Design review of a minibinder against a Rhodospirillales PAS domain-containing protein

The target was a PAS domain-containing protein from Rhodospirillales.

Target sequence: MPPLTRWRASRHEELPLDRLAGFPLLEACYRVWLDASGGAALPKRLDPLDLPREALPTVMLLDLEGQPAPGRLRVRLAGTEVCTKHGGELKGRATHDFFEAEDAAVVVGSALQVARSREPSLARRAYVSLNGRMWGYTRLIVPLSRGGEVVDSFFKVADPRTLGRLDD

Starting binder sequence: QDADEILQEALPGFSEPELRLRRLLLLVLDALEEDGKTDEASFEVELGAMHAKVLRDFAGEPPAAARAMRDSLMRRFRAIFRAIYMN

The two are predicted to dock like this:
């Protein structure tokens, strides 16, 4: 098996969704999203009782603010692993408060693309957090809608089995 | 006082599995808040569902000790809800 690519600075590699078979925890979350979707209607949320418990520490709920552009993502809920990685509690903060500007632009841009397409995104990510650490992970983000049509929030989960520091 | 801070105060020394259960509670509370259903009756329905998931996910532990631990955890979750929403 080839070693994982070491990521330095902000990197984002979109993966085709059929690669979810390699990430069972993410695939389980994706399945919850599919089951909650009603034809063209997007779900308001993923039922927490259906989520795999191993994934819960990495879950983020994000609200989309600041329309039409530039959009902002505001953290409604973040798991303990995400908070530790960024050096503190993230609830209520916008992405620009805890990512460097280049990384924040990538994060917001990818979320806006998910909002436009109304389709989940699977990606490998690497970045340098504001406390100077480099991290790599594979993550899923799914669009959510309180009204069923217009994406107004996201469920984001990193696969904890892929999470690791990249700086030595 | 937010729910994560109260949970940390109420669950000191719990193992990593209980951290996962703490996160489940936070997600359930977020769902209730979003639906405007922060009354105790609505929470008791969700608490029952959380208890059922805990029983299912932790099957295989010794029955009496596991049940006592699970029941203690559910009592703590009820106390946390009341501290946040019933004061």
């Amino acid at each position: 098996m080839p070693p994982l690519t070491r990521w330095r600075a902000s990197r984002h590699e979109e993966l085709p969704l059929d690669r979810l078979a390699g990430f069972p925890l993410l695939e389980a979350c994706y399945r919850v999203w599919l089951d909650a979707s009603g034809g063209a209607a997007l779900p308001k949320r993923l039922d927490p009782l259906d989520l795999p418990r191993e994934a819960l520490p990495t879950v983020m709920l994000l609200d989309l603010e600041g329309q039409p552009a530039p959009g902002r993502l505001r953290v409604r809920l973040a798991g303990t692993e995400v908070c530790t990685k960024h050096g503190g509690e993230l609830k209520g903060r916008a992405t620009h408060d805890f990512f460097e500007a280049e990384d924040a632009a990538v994060v917001v841009g990818s979320a806006l693309q998910v909002a436009r397409s109304r389709e989940p995104s699977l990606a490998r990510r690497a970045y340098v957090s504001l406390n100077g650490r480099m991290w790599g992970y594979t993550r899923l983000i799914v669009p959510l809608s309180r009204g069923g049509e217009v994406v107004d929030s996201f469920f984001k989960v990193a696969d904890p089995r892929t999470l690791g520091r990249l700086d030595d | 006082q937010d729910a994560d801070e109260i949970l940390q105060e109420a669950l000191p020394g719990f193992s990593e599995p209980e951290l996962r259960l703490r996160r489940l509670l936070l997600l359930v509370l977020d769902a209730l808040e979003e639906d405007g259903k922060t009354d105790e009756a609505s929470f008791e329905v969700e608490l029952g569902a959380m208890h059922a998931k805990v029983l299912r996910d932790f099957a295989g532990e010794p029955p009496a000790a596991a049940r006592a631990m699970r029941d203690s955890l559910m009592r703590r979750f009820r106390a946390i809800f009341r501290a946040i929403y019933m004061n």

All structures and effects described here were computed, and none was measured in an experiment.

The first step, V28F in binder helix 2, greatly decreased predicted affinity. The valine had rested against target P48, whereas the phenylalanine variant could not be placed reliably on the target. The ring may have been too large for that space. The starting design remained the template, the best design so far and the basis for the next substitution.

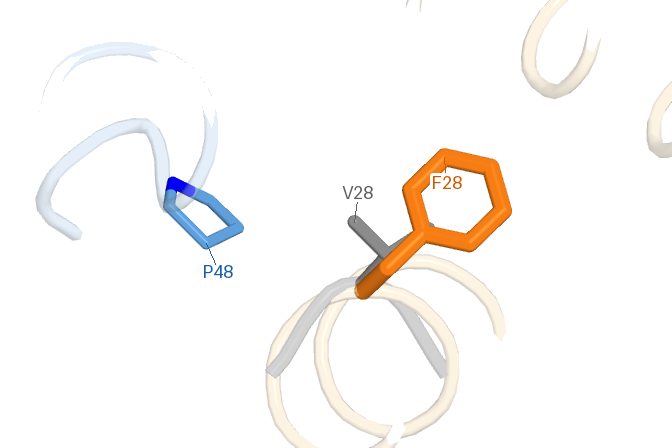
V28F is shown beside target P48, with the old side chain in gray, the new one in orange and target residues in blue. Each close-up shows one of several predicted models, with close polar atoms joined by dashes; a bond that most other predictions lack is treated as absent in the text.

R23V, also in helix 2, made the modelled interaction much stronger. The arginine had lain against target L56, P57 and G79 and formed hydrogen bonds to T80 and the backbone of A78. Valine kept only the contacts with L56 and G79, and the binder shifted, so that its D4 formed a salt bridge with target K91 while its L24 left target L49. A short nonpolar side chain may have let the helix settle better, outweighing the lost hydrogen bonds. R23V was carried forward.

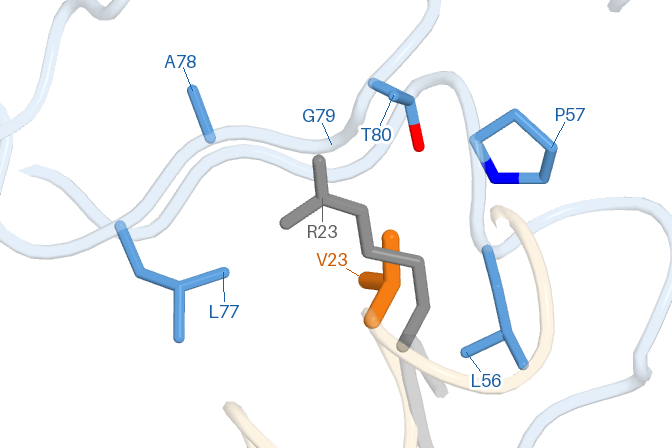
R23V is shown with target L56, P57, A78, G79 and T80.

L27Y left predicted affinity about the same. The leucine, in helix 2, sat in a hydrophobic patch formed by target P48, L61 and L77. Tyrosine kept those partners, reached target L51, V59 and F155, and hydrogen bonded to the backbone of L46. The cost of accommodating a larger, partly polar group may have cancelled the extra contacts. The template kept leucine.

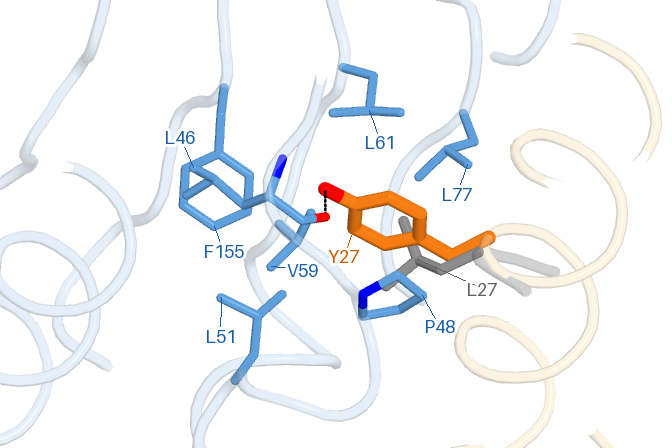
L27Y is shown among target L46, P48, L51, V59, L61, L77 and F155.

At the neighbouring position, L26W was predicted to destabilize the complex and was not kept. Both leucine and tryptophan leaned on target L77, so the contacts did not explain the loss. The bulky indole found no additional partner and may simply have fitted less comfortably.

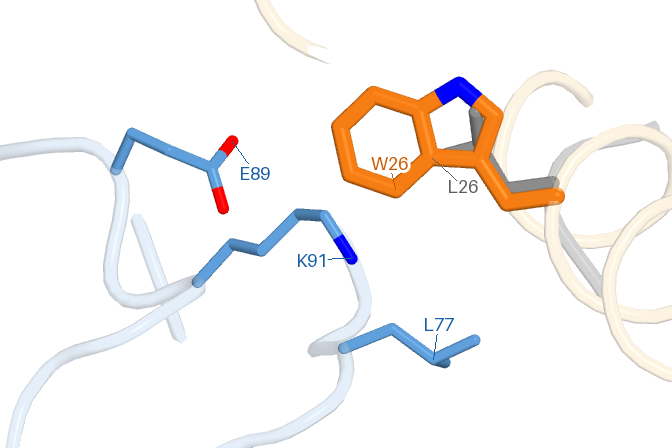
L26W is shown near target L77, E89 and K91.

In helix 3, M50L made no appreciable difference to the modelled interaction. Methionine had only grazed target L49, and leucine met it more fully. Elsewhere, binder V28 lost contact with target P48, binder F58 came against target R53, and binder D57 exchanged its salt bridge to that arginine for a backbone hydrogen bond. Gains and losses appeared to balance, and methionine stayed.

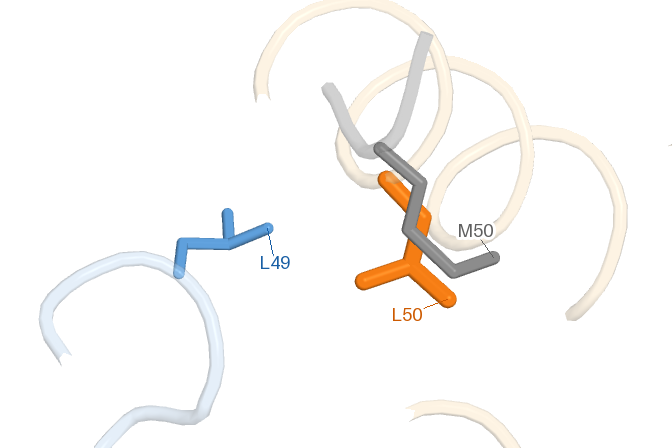
M50L is shown beside target L49.

The next step combined R20L and A31W in helix 2, and predicted affinity decreased. Each new side chain kept the old partner, target P57 for position 20 and target R45 for position 31. Binder E34 lost its salt bridge to R45. Around target R53, binder D57 traded a salt bridge for a backbone hydrogen bond, while binder F58 gained a contact and E61 a salt bridge. Tryptophan may have disturbed the charge pairing at R45, but neither substitution was tested alone. Both were dropped.

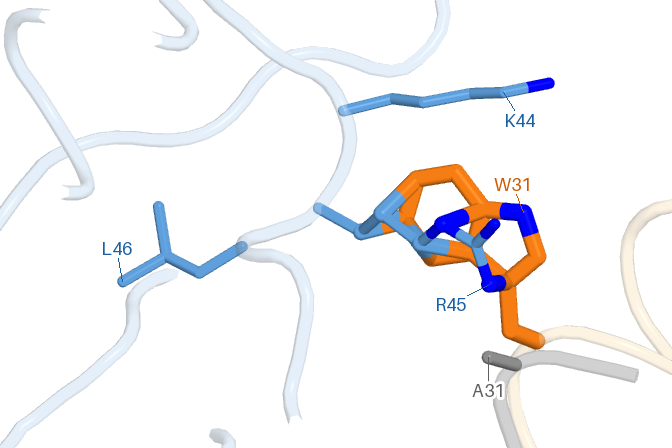
A31W is shown with target K44, R45 and L46.

E34Y was expected to reduce affinity. In the template, this helix 2 glutamate formed salt bridges with target R45, R76 and R146. Tyrosine lay against target K44, R45 and R146 but had no charge to offer them. New contacts from binder A31 to target P48 and from binder M50 to target L49 did not compensate, suggesting that this basic cluster favored an acid over added surface. Glutamate was retained.

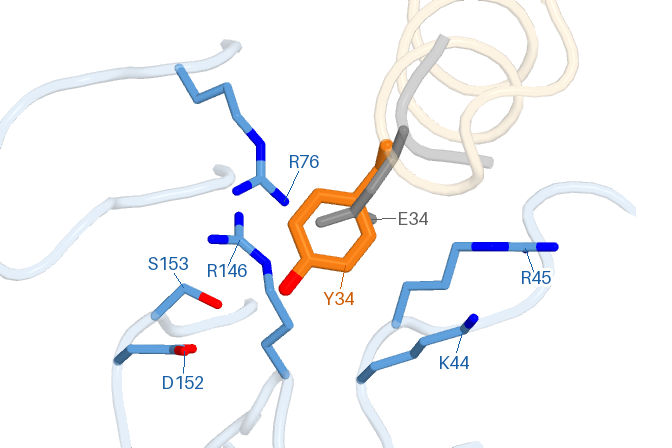
E34Y is shown with target K44, R45, R76 and R146.

With D35S, the modelled interaction became much weaker. The aspartate, also in helix 2, had paired with target K44 and R45, whereas serine only brushed R45. Binder E34 lost its own bridge to R45 as well, although binder D30 gained one to target R146. Removing this charge probably loosened the wider network around R45, and the template was left unchanged.

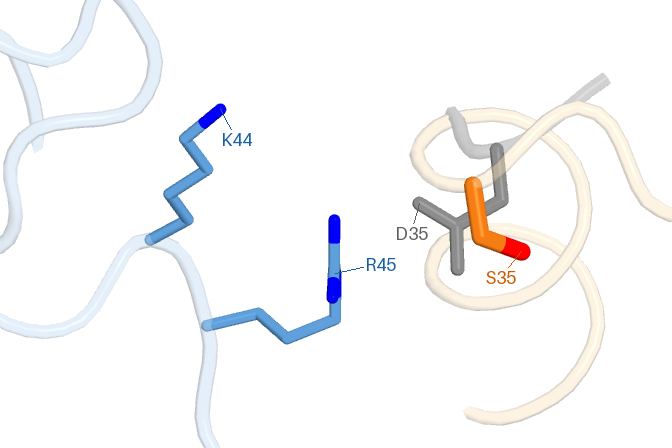
D35S is shown beside target K44 and R45.

Predicted affinity fell sharply with L24F. The helix 2 leucine had touched target P48 and L56, while phenylalanine kept P48 and met L49 in place of L56. Both side chains are hydrophobic, so the likelier difficulty was the size and rigid shape of the ring. The substitution was discarded.

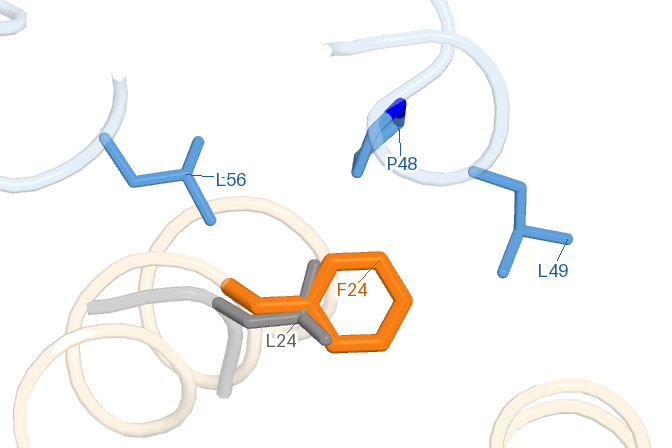
L24F is shown with target P48, L49 and L56.

R20P was predicted to stabilize the complex. Arginine at this helix 2 position had contacted only target P57 in the template, and proline touched both P57 and R53. Binder Q8 gained a hydrogen bond to target E89, binder L21 met target R53 and binder D30 settled against target R76, although binder D57 lost its salt bridge to R53. Proline often disrupts helices but can be tolerated near their beginnings. Here it may have helped by supplying a compact surface and removing a positive charge near the target's arginine. R20P joined R23V in the template.

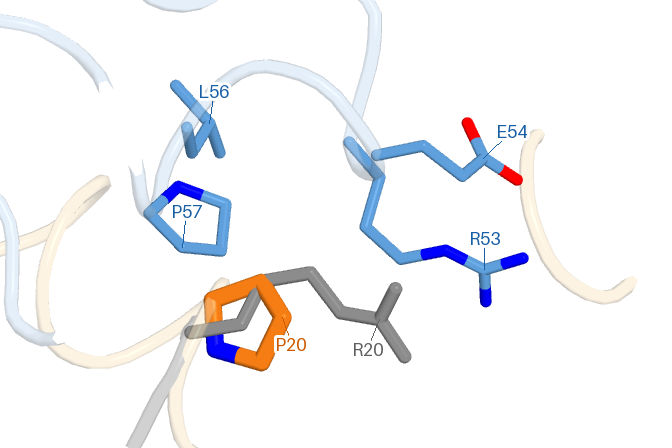
R20P is shown with target R53, E54, L56 and P57.

A49R in helix 3 had no clear effect on predicted affinity. Arginine preserved the alanine's contact with target L49 and added a salt bridge to target D47. Binder L19 and L24 picked up contacts with target T80 and L49, respectively, but binder K53 lost its hydrogen bond to the L49 backbone. Salt bridges compete with water, and this one may have added little on balance. Alanine stayed.

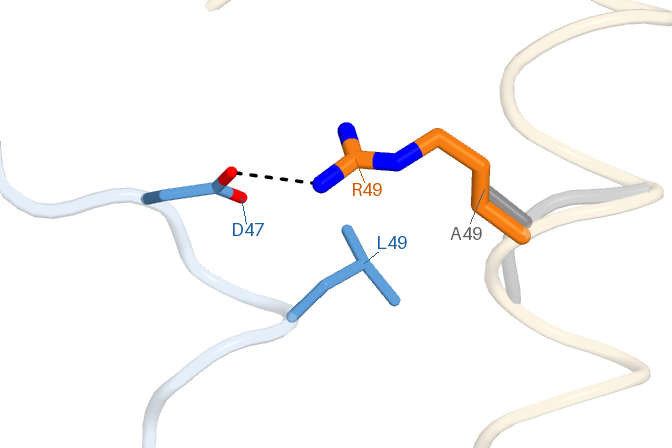
A49R is shown beside target D47 and L49.

After A64E, the modelled interaction was essentially unchanged. Neither alanine nor glutamate at this helix 4 position made a lasting contact with the target, which probably explained the indifference to charge. The substitution was not carried forward.

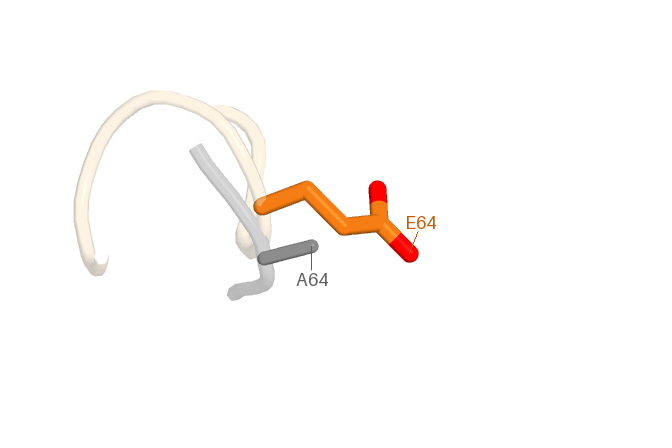
A64E is shown with no target residue close enough to be drawn.

Q8R, in helix 1, was expected neither to enhance nor to reduce affinity. The glutamine's hydrogen bond to target E89 disappeared, and arginine found no steady partner despite its complementary charge. Binder L21 also lost touch with target R53. Neither interaction therefore seemed essential, and the template kept glutamine.

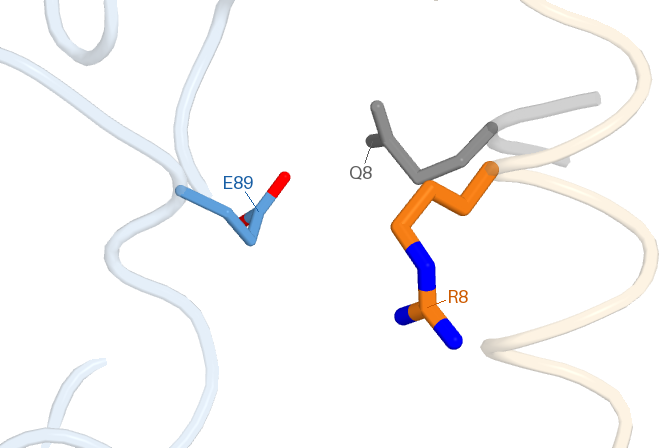
Q8R is shown near target E89.

Predicted affinity held about level with L21E in helix 2. Like leucine, glutamate lay along target R53, and it added a salt bridge there. Binder P20 gained contact with target L56, but the hydrogen bonds from binder Q8 to target E89 and from binder K53 to the target L49 backbone were lost. These losses may have offset the new charge pair, and L21E was not adopted.

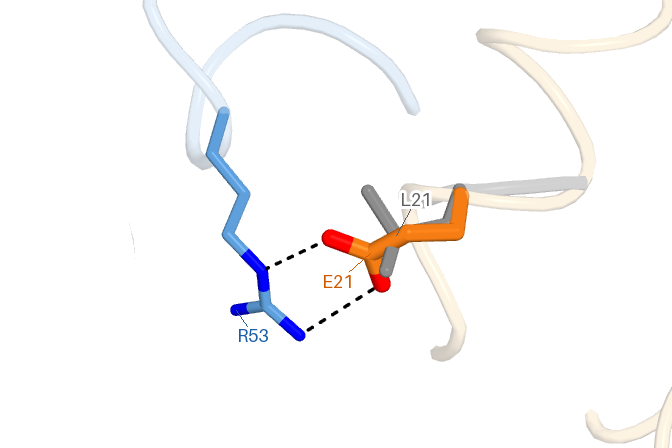
L21E is shown beside target R53.

L24N left the predicted stability of the complex much as it was. Leucine touched target P48 in this template, while asparagine hydrogen bonded to the P48 backbone and contacted target L56. Binder P20 also reached L56, while target L49 lost its contact with binder A49 and its hydrogen bond from binder K53. Set beside L24F, this suggested that size mattered more than hydrophobicity at position 24. Leucine remained.

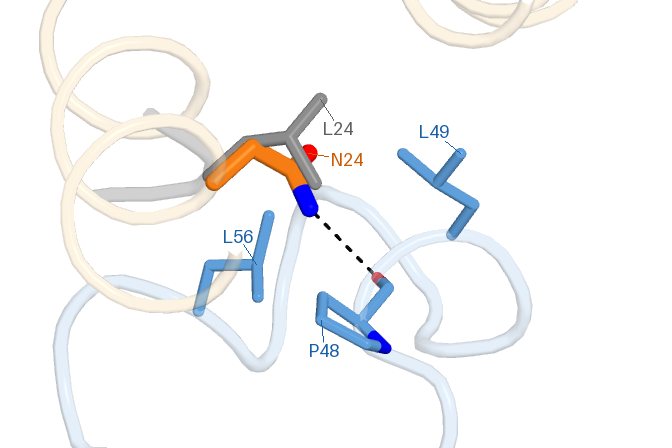
L24N is shown with target P48, L49 and L56.

The charge reversal E34R weakened the modelled interaction. Glutamate's salt bridges to target R45 and R146 were lost, and arginine brought a positive charge close to target R76 and R146. It did find a salt bridge to target D63 and hydrogen bonds to S153 and the K44 backbone, and several more distant contacts rearranged. Together with E34Y, the result pointed to a preference for negative charge here, and the template kept its glutamate.

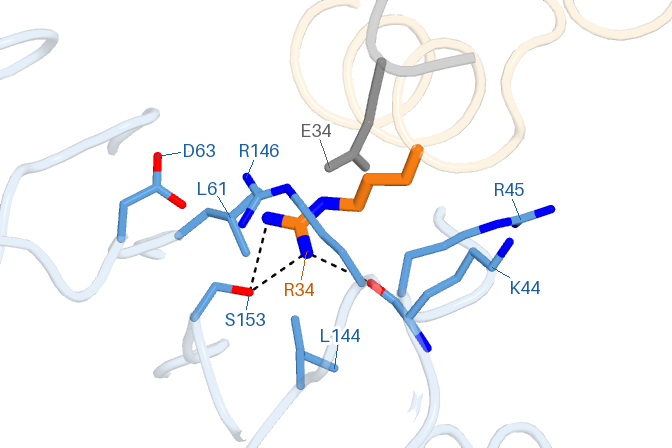
E34R is shown with target K44, R45, D63, R146 and S153.

L26Y in helix 2 and K53D in helix 3, made together, were predicted to destabilize the complex severely. Tyrosine only skimmed target L77, where leucine had been well seated. The binder's lysine had lain against target L49 and hydrogen bonded to the backbones of L49 and L51, and the shorter aspartate gave this up for a salt bridge with target R53. Binder A49 and F58 also lost their target contacts, despite gains at binder L24 and D57. Either substitution could have contributed, particularly as an aromatic residue at position 26 had already fared poorly. Neither was kept.

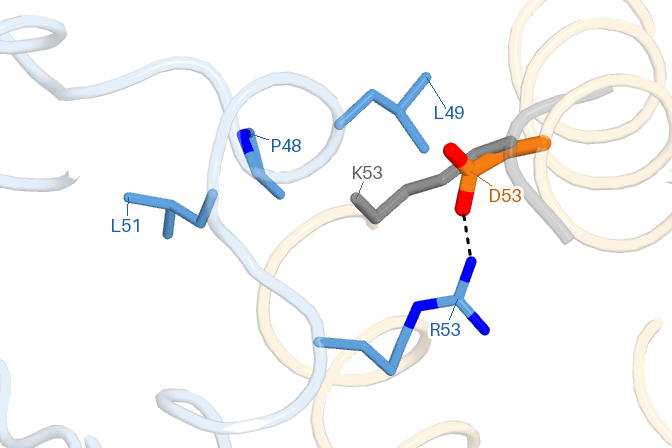
K53D is shown with target P48, L49, L51 and R53.

L21Y in helix 2 and F58N in helix 3, made together, were expected to enhance affinity. Both positions faced target R53. Tyrosine took over the leucine's contact with it, and asparagine replaced the phenylalanine's contact with a hydrogen bond. Binder P20 reached target L56 and binder L27 reached target V59, while binder K53 lost its hydrogen bond to the target L49 backbone. An aromatic ring and a polar amide may suit an arginine's flat, charged end, but their contributions could not be separated. Both were carried forward.

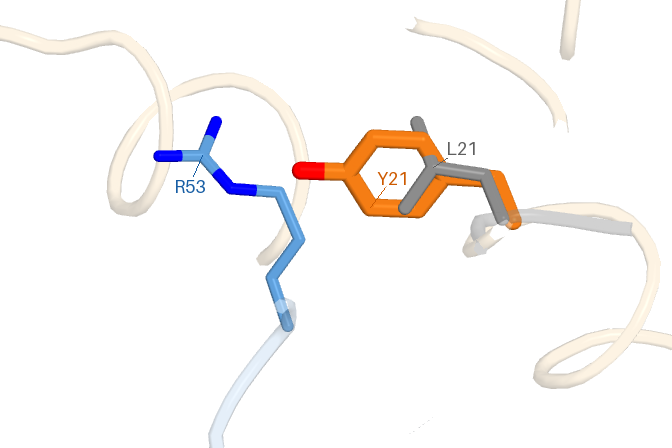
L21Y is shown beside target R53.

The best design of the series carried R20P, L21Y, R23V and F58N. Its predicted affinity was far higher than that of the starting design, and its interface was modelled with confidence.

Final binder sequence: QDADEILQEALPGFSEPELPYRVLLLLVLDALEEDGKTDEASFEVELGAMHAKVLRDNAGEPPAAARAMRDSLMRRFRAIFRAIYMN

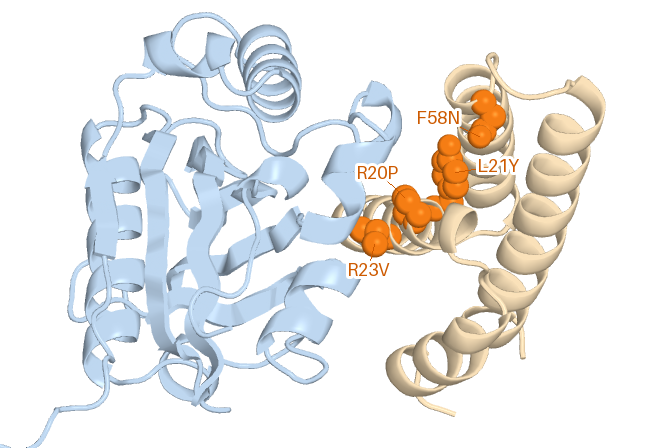
The whole final complex is shown with the target in pale blue, the binder in pale orange and the side chains that differ from the start as orange spheres.

Overall, the predictions favored a binder whose helix 2 presented modestly sized nonpolar side chains to the target surface around P48, L56, L61 and L77. That meant proline at binder position 20, valine at 23 and 28, and leucine at 24, 26 and 27. Asparagine was tolerated at 24 and tyrosine at 27, without benefit. Further along the helix, the predictions favored acids, with binder E34 and D35, alongside D30, facing target K44, R45, R76 and R146. Target R53 was best served by binder Y21 and N58 as a pair, with D57 nearby, while binder A49, M50 and K53 covered target L49.

The predictions argued against aromatic bulk at binder positions 24, 26 and 28, arginine at 20 or 23, and loss of the negative charge at 34 or 35. A31W and K53D remained suspect, although each was seen only with another substitution. Extra salt bridges from positions 21 and 49 brought no predicted gain, so good fit along helix 2 and preservation of its acids appeared to matter more than adding contacts.